Scientist: The target is a twin-arginine translocation signal domain-containing protein from Zoogloeaceae.

Target sequence: MNRRRFLHHCAALGALLAGGLPLAARAAGLAARPPFEAKTLAAALQALGASETRSSADLLLEAPDVAENGASVPLDITSKLPDTRRISVLVDDNPQPLAMQLEFSPGVQARFHGRVKLNRSSTVRVLAEAGDAKYLVSRPVQVTIGGCGV

Starting minibinder: MKKLKEKVREKAKKAIEEGKKESEENGIFYIPIPKGLKDEETGYEIDAAILINKDYYTEDMDEEIIDLFLEEVQ

Every structure and binding verdict here comes from computation, not experiment.

In the first trial, the binder gets glutamate in place of Ile50, glutamine in place of Asn53 and glutamine in place of Leu68. The originals touch target Leu102, Phe36 and Phe112, respectively, and Asn53 hydrogen-bonds to target Gln96 and Ala99. Should I expect a boost in binding?

Colleague: No, expect a steep decline, with no reliable docking. Making two greasy contacts polar is a plausible cause, though the mutations can't be separated. The starting design remains our reference.

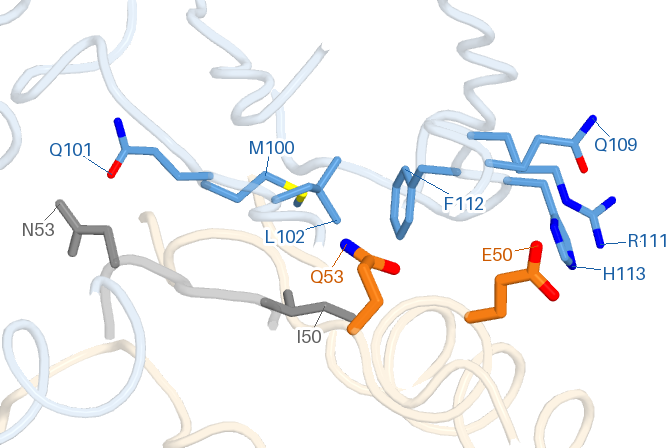
Glutamate 50 and glutamine 53, laid onto the earlier pose near target Leu102 and Phe112, with old side chains gray, new ones orange and target residues blue. Dashes in these pictures mark polar contacts in a single prediction; some don't hold up in repeat predictions, and the text doesn't count them.

Scientist: Suppose the reference acquires serine in place of Asp47 and glutamine in place of Glu72. Asp47 pairs backbones with target Ser105 and touches Val108; Glu72 has no steady partner. Which way would binding move?

Colleague: Sharply upward, most likely, so this becomes the reference. Ser47 keeps the pairing, Gln72 grazes target Val108, and binder Glu22 and Tyr30 reach target Leu30 and Gly29. Shedding charge near greasy Val108 may help, but neither mutation earns sole credit.

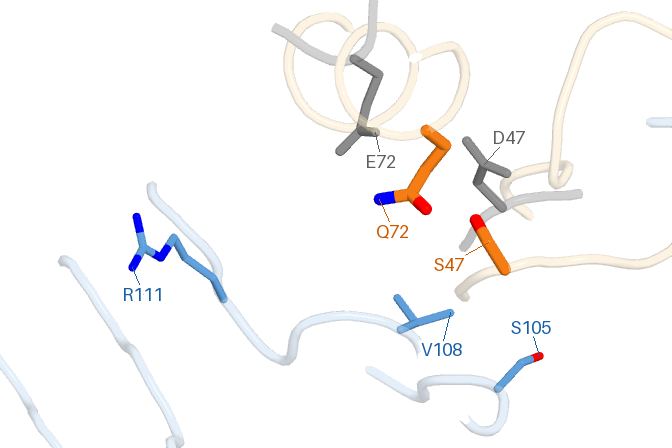
Serine 47 and glutamine 72 with target Ser105, Val108 and Arg111.

Scientist: Binder Ala49 pairs backbones with target Glu103. With lysine in place of Ala49, is the hold tighter?

Colleague: Seemingly not; the predicted grip loosens. Lysine forms a salt bridge with Glu103, but the binder shifts, losing contacts with target Arg26, Gly29 and Leu30. Those apparently outweigh the new charge pair.

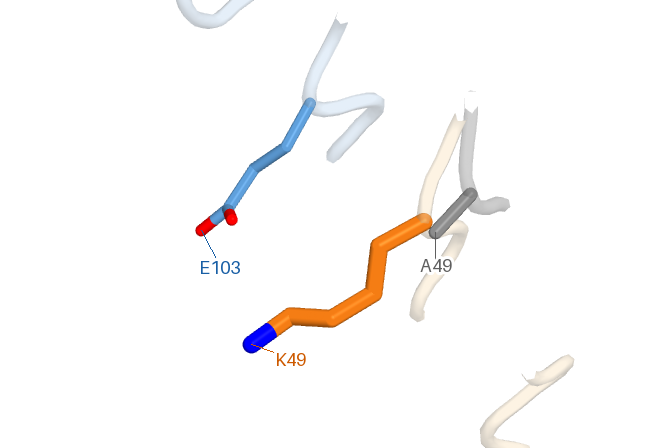
Lysine 49 beside target Glu103.

Scientist: Ile28, on the binder's first strand, rests against target Arg33 and Phe36. Is the effect of aspartate in place of Ile28 positive, negative or null?

Colleague: Strongly negative for predicted affinity. Aspartate only brushes Arg33 and leaves Phe36, and the binder moves. The aromatic ring probably needs a nonpolar partner.

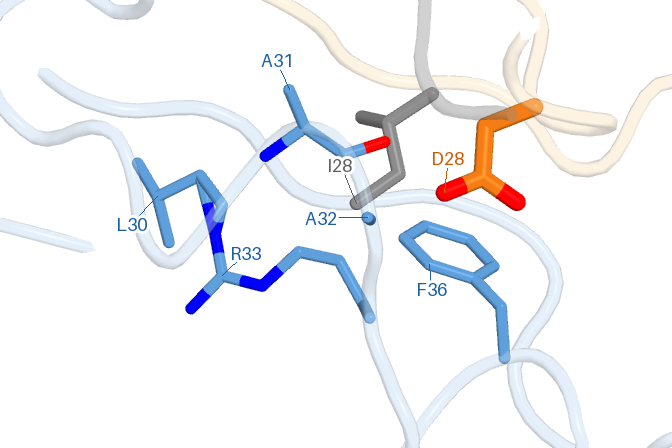
Aspartate 28 with target Arg33 and Phe36.

Scientist: Glu64, on the binder's second helix, lies against target His113 and Gly114 and salt-bridges Arg115. Should I expect glutamine in place of Glu64 to boost binding?

Colleague: No, expect no change, so glutamate stays. Glutamine loses the bridge but still touches Gly114 and Arg115, suggesting that this charge pair adds little.

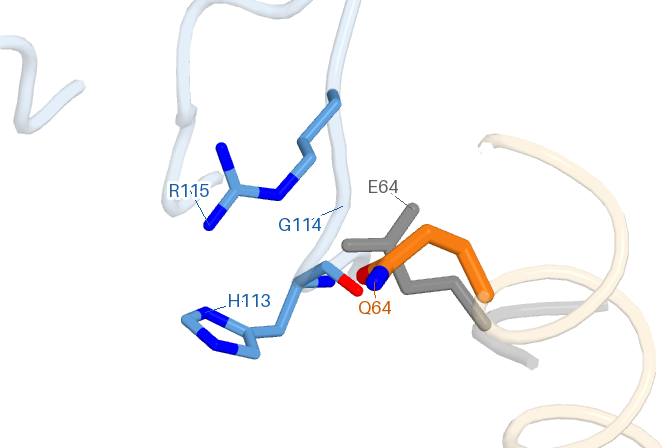
Glutamine 64 with target His113, Gly114 and Arg115.

Scientist: Imagine histidine in place of Glu22 and proline in place of Ala49. Glu22 salt-bridges target Arg26 and touches Leu30, while Ala49 pairs with target Glu103. Where would binding go?

Colleague: Far downward, most likely, and no dependable complex emerges. Proline lacks the amide hydrogen used in strand pairing, making it a suspect, though losing the glutamate could also matter.

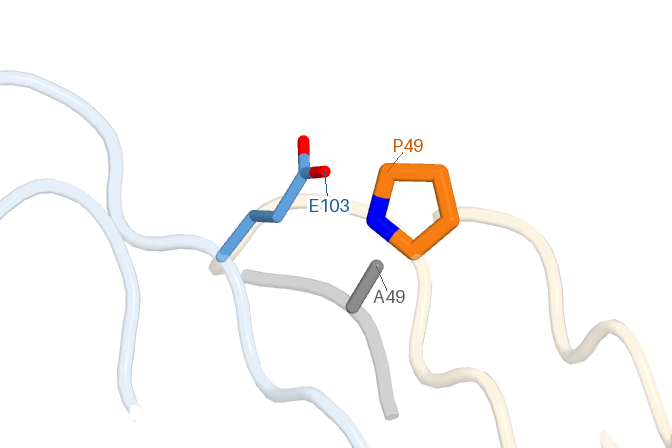
Proline 49 near target Glu103.

Scientist: In a binder loop, Asp55 skims target Gln96 and Lys117. Tyr56 touches both, plus Asn94 and Ala99, and hydrogen-bonds to Gln96's backbone. Do threonine in place of Asp55 and glutamine in place of Tyr56 tighten the hold?

Colleague: Seemingly not; the modelled grip weakens. Thr55 remains peripheral, while Gln56 leaves Asn94 and Gln96 and bonds to Lys117's backbone. Removing an acid near that lysine might contribute, but neither mutation is isolated.

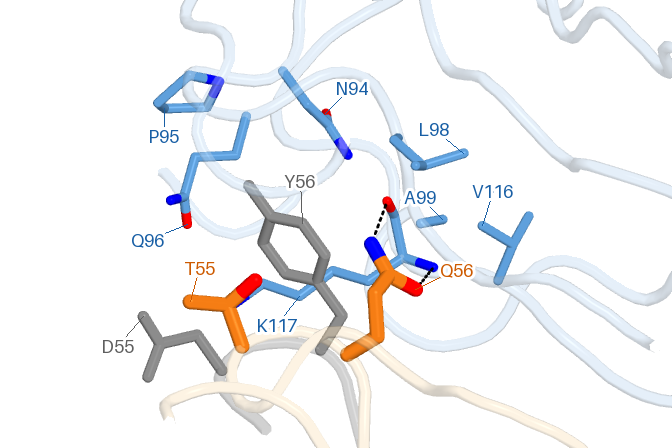
Threonine 55 and glutamine 56 with target Asn94, Gln96, Ala99 and Lys117.

Scientist: Asn26, on the binder's first helix, touches target Leu30. What does leucine in place of Asn26 do to affinity?

Colleague: The predicted effect is negative. Leucine reaches target Arg26, Gly29, Leu30 and Arg33, but binder Glu22, Tyr30 and Leu51 each lose a contact in that patch. It may simply displace its neighbours.

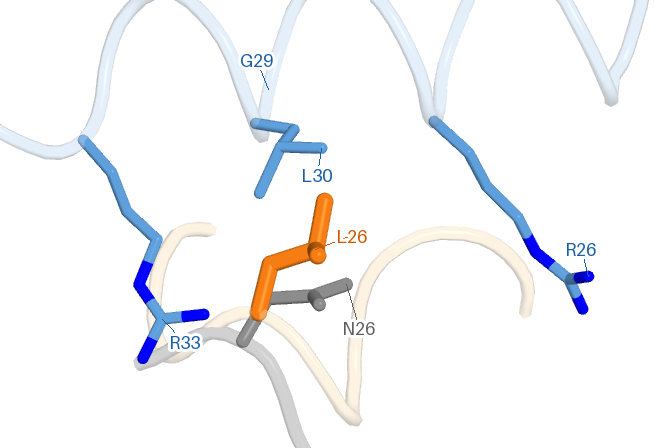
Leucine 26 with target Arg26, Gly29, Leu30 and Arg33.

Scientist: Binder Asp60 only just reaches target Ser72 and Arg115. Should I expect a boost from glutamate in place of Asp60?

Colleague: Yes, a boost is likely, and we have a new reference. Glutamate hydrogen-bonds to Ser72 and salt-bridges Arg115, although some contacts elsewhere lapse. Its extra carbon presumably brings the charge within range.

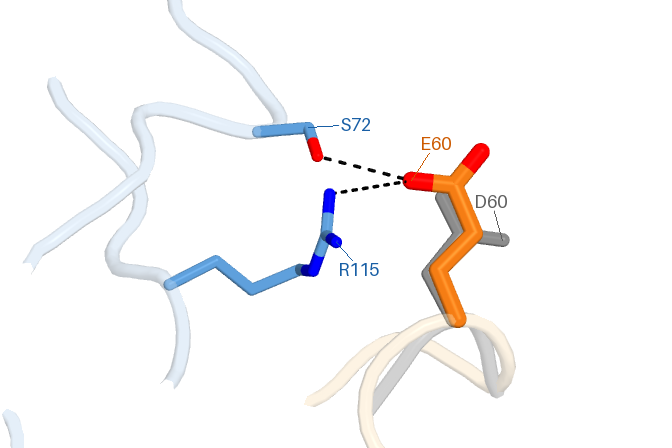
Glutamate 60 with target Ser72 and Arg115.

Scientist: With those bonds to target Ser72 and Arg115 as the baseline, which way would histidine in place of Glu60 move binding?

Colleague: Steeply downward, most likely. Histidine merely grazes Ser72, the binder shifts, and its Met61 also leaves target Arg115. A mostly neutral ring seems a poor substitute for a flexible acid.

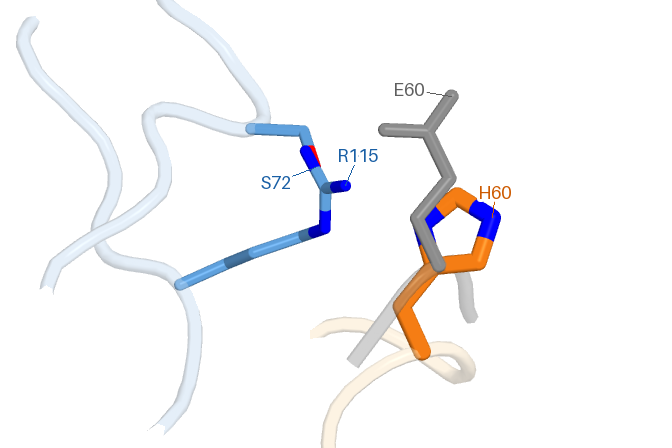
Histidine 60 with target Ser72 and Arg115.

Scientist: Consider methionine in place of Ala48, isoleucine in place of Leu51 and aspartate in place of Glu64. Ala48 skims target Glu103 and Phe104. Leu51 touches target Arg33, Phe36 and Glu103 and pairs with Gln101, and Glu64 salt-bridges target Arg115. Does this variant hold more tightly?

Colleague: Seemingly yes, by prediction, and all three enter the reference. Met48 settles against Phe104, Ile51 keeps leucine's partners, and Asp64 keeps the bridge while adding a bond to Arg115's backbone. Better cover of Phe104, isoleucine's taste for strands or the added bond could each contribute.

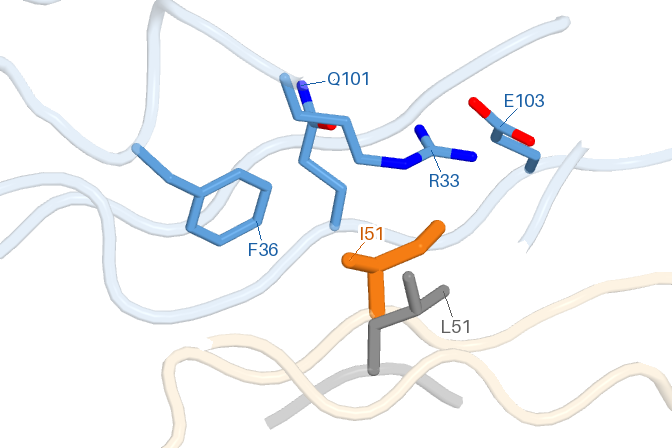
Isoleucine 51 with target Arg33, Phe36, Gln101 and Glu103.

Scientist: Ile51 sits among those same partners, and binder Met61 touches target Arg115. What is the effect of aspartate in place of Ile51 with tryptophan in place of Met61?

Colleague: Heavily negative for computed affinity. Asp51 salt-bridges target Arg33 but sits near like-charged Glu103, Trp61 reaches target Met100, and the binder shifts. Repulsion or added bulk could be responsible.

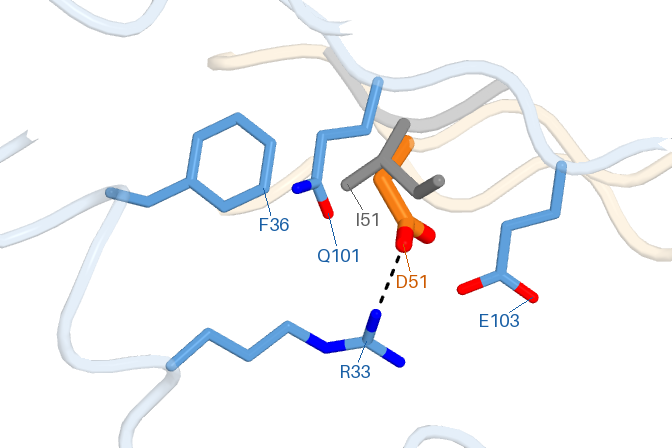
Aspartate 51 with target Arg33, Phe36, Gln101 and Glu103.

Scientist: Binder Ile46 bonds to target Ser105 through its backbone, and Gln72 grazes target Val108. Should I expect gains from valine in place of Ile46 and arginine in place of Gln72?

Colleague: No, expect about the same binding, so the reference stands. Valine keeps the bond, and arginine bonds to the backbones of target Gln109 and Arg111. Such bonds may only replace ones to water.

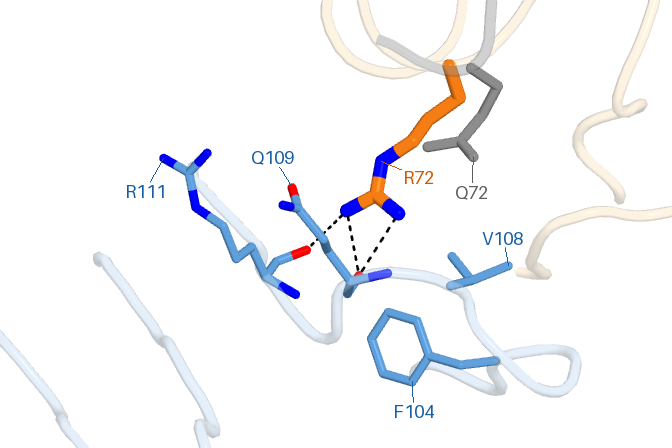
Arginine 72 with target Val108, Gln109 and Arg111.

Scientist: Say the reference acquires valine in place of Ile28, which touches target Arg33 and Phe36, and tryptophan in place of Tyr56, which touches target Asn94, Gln96 and Lys117. Where would binding move?

Colleague: Probably nowhere, and neither is kept. Valine retains Phe36 but loses Arg33. Tryptophan gives up Gln96 and spreads onto target Pro95, Asn119 and Cys148. Both may be tolerated, or their effects may cancel.

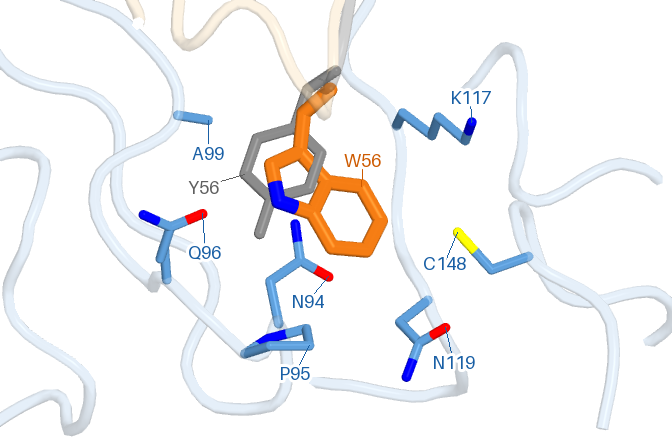
Tryptophan 56 with target Asn94, Pro95, Lys117, Asn119 and Cys148.

Scientist: Tyr56 also hydrogen-bonds to target Gln96's backbone. With aspartate in place of Tyr56, is the hold tighter?

Colleague: Seemingly yes; the predicted gain makes this the reference. Aspartate touches just target Ala99, but binder Asp55 now bonds to target Lys117, Met61 meets target Val116, and Glu18 salt-bridges target Arg26. Its own contacts don't explain the gain. Negative charge near Lys117 might, which would fit the earlier decline when Asp55 was replaced.

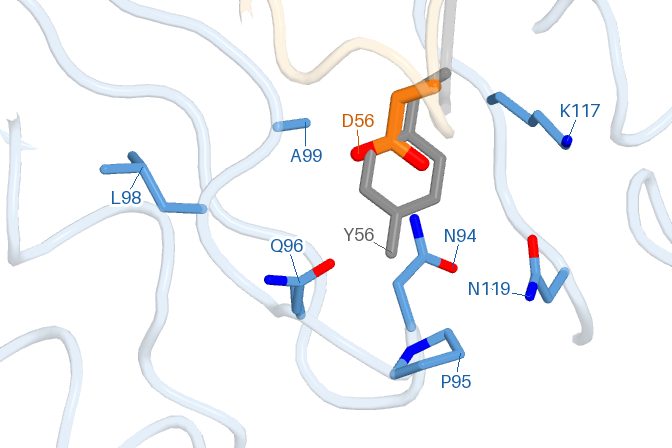
Aspartate 56 with target Gln96, Ala99 and Lys117.

Scientist: Binder Ile50 rests against target Leu102. What is the effect of valine in place of Ile50?

Colleague: Null for predicted affinity, so isoleucine stays. Valine still touches Leu102, suggesting that a slightly smaller greasy side chain suffices.

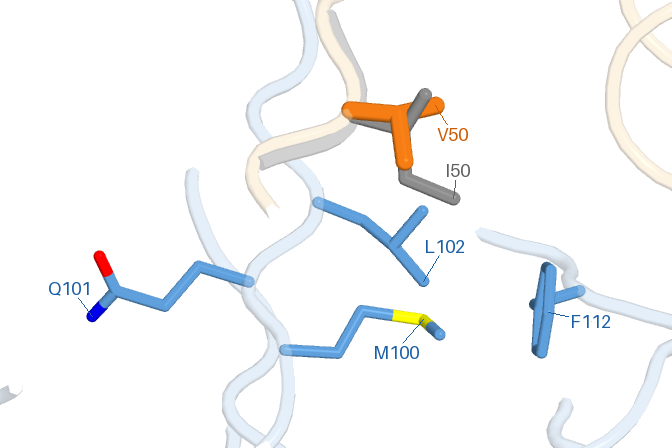
Valine 50 with target Met100, Leu102 and Phe112.

Scientist: Binder Thr58 skims target Ala71 and Lys117, while Asp64 bonds to both backbone and side chain of target Arg115. Should I expect a boost from asparagine in place of Thr58 and glutamate in place of Asp64?

Colleague: No, expect a decline. Asn58 bonds to Ala71's backbone, but Glu64 loses the backbone bond while keeping the salt bridge. The shorter acid may fit better, though Asn58 could be responsible too.

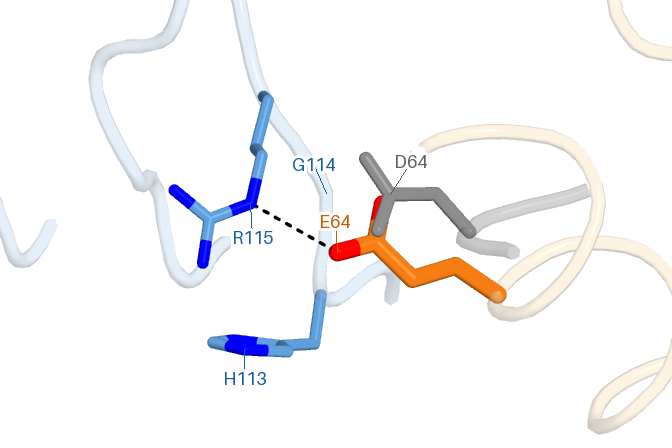
Glutamate 64 with target His113, Gly114 and Arg115.

Scientist: Which design comes out best overall?

Colleague: The reference carrying Ser47, Met48, Ile51, Asp56, Glu60, Asp64 and Gln72. It is predicted to bind far better than the start, with a confidently modelled interface.

Final sequence: MKKLKEKVREKAKKAIEEGKKESEENGIFYIPIPKGLKDEETGYEISMAIIINKDDYTEEMDEDIIDLFLEQVQ

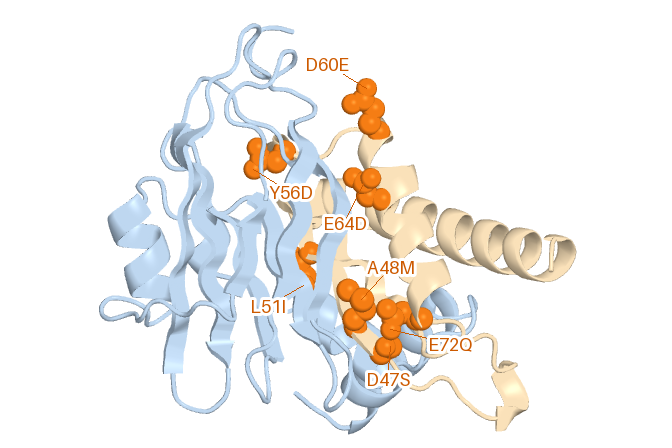
The final complex, with the target pale blue, the binder pale orange and side chains that differ from the start as orange spheres.

Scientist: So what does this target want from a binder?

Colleague: The predictions favor a strand whose positions 47, 49, 51 and 53 pair backbones with target Ser105, Glu103, Gln101 and Ala99. They favor nonpolar side chains at binder 28 and 51 against target Phe36, and at 48, 50 and 68 against target Phe104, Leu102 and Phe112.

Around that core, they favor glutamate at 60 reaching target Ser72 and Arg115, aspartate at 56 and, less certainly, aspartate at 64 and neutral residues at 47 and 72.

They disfavor acids at the greasy positions, lysine or probably proline at 49, leucine at 26 and histidine at 60. An extra contact or salt bridge is not expected to pay when it unsettles the rest of the interface.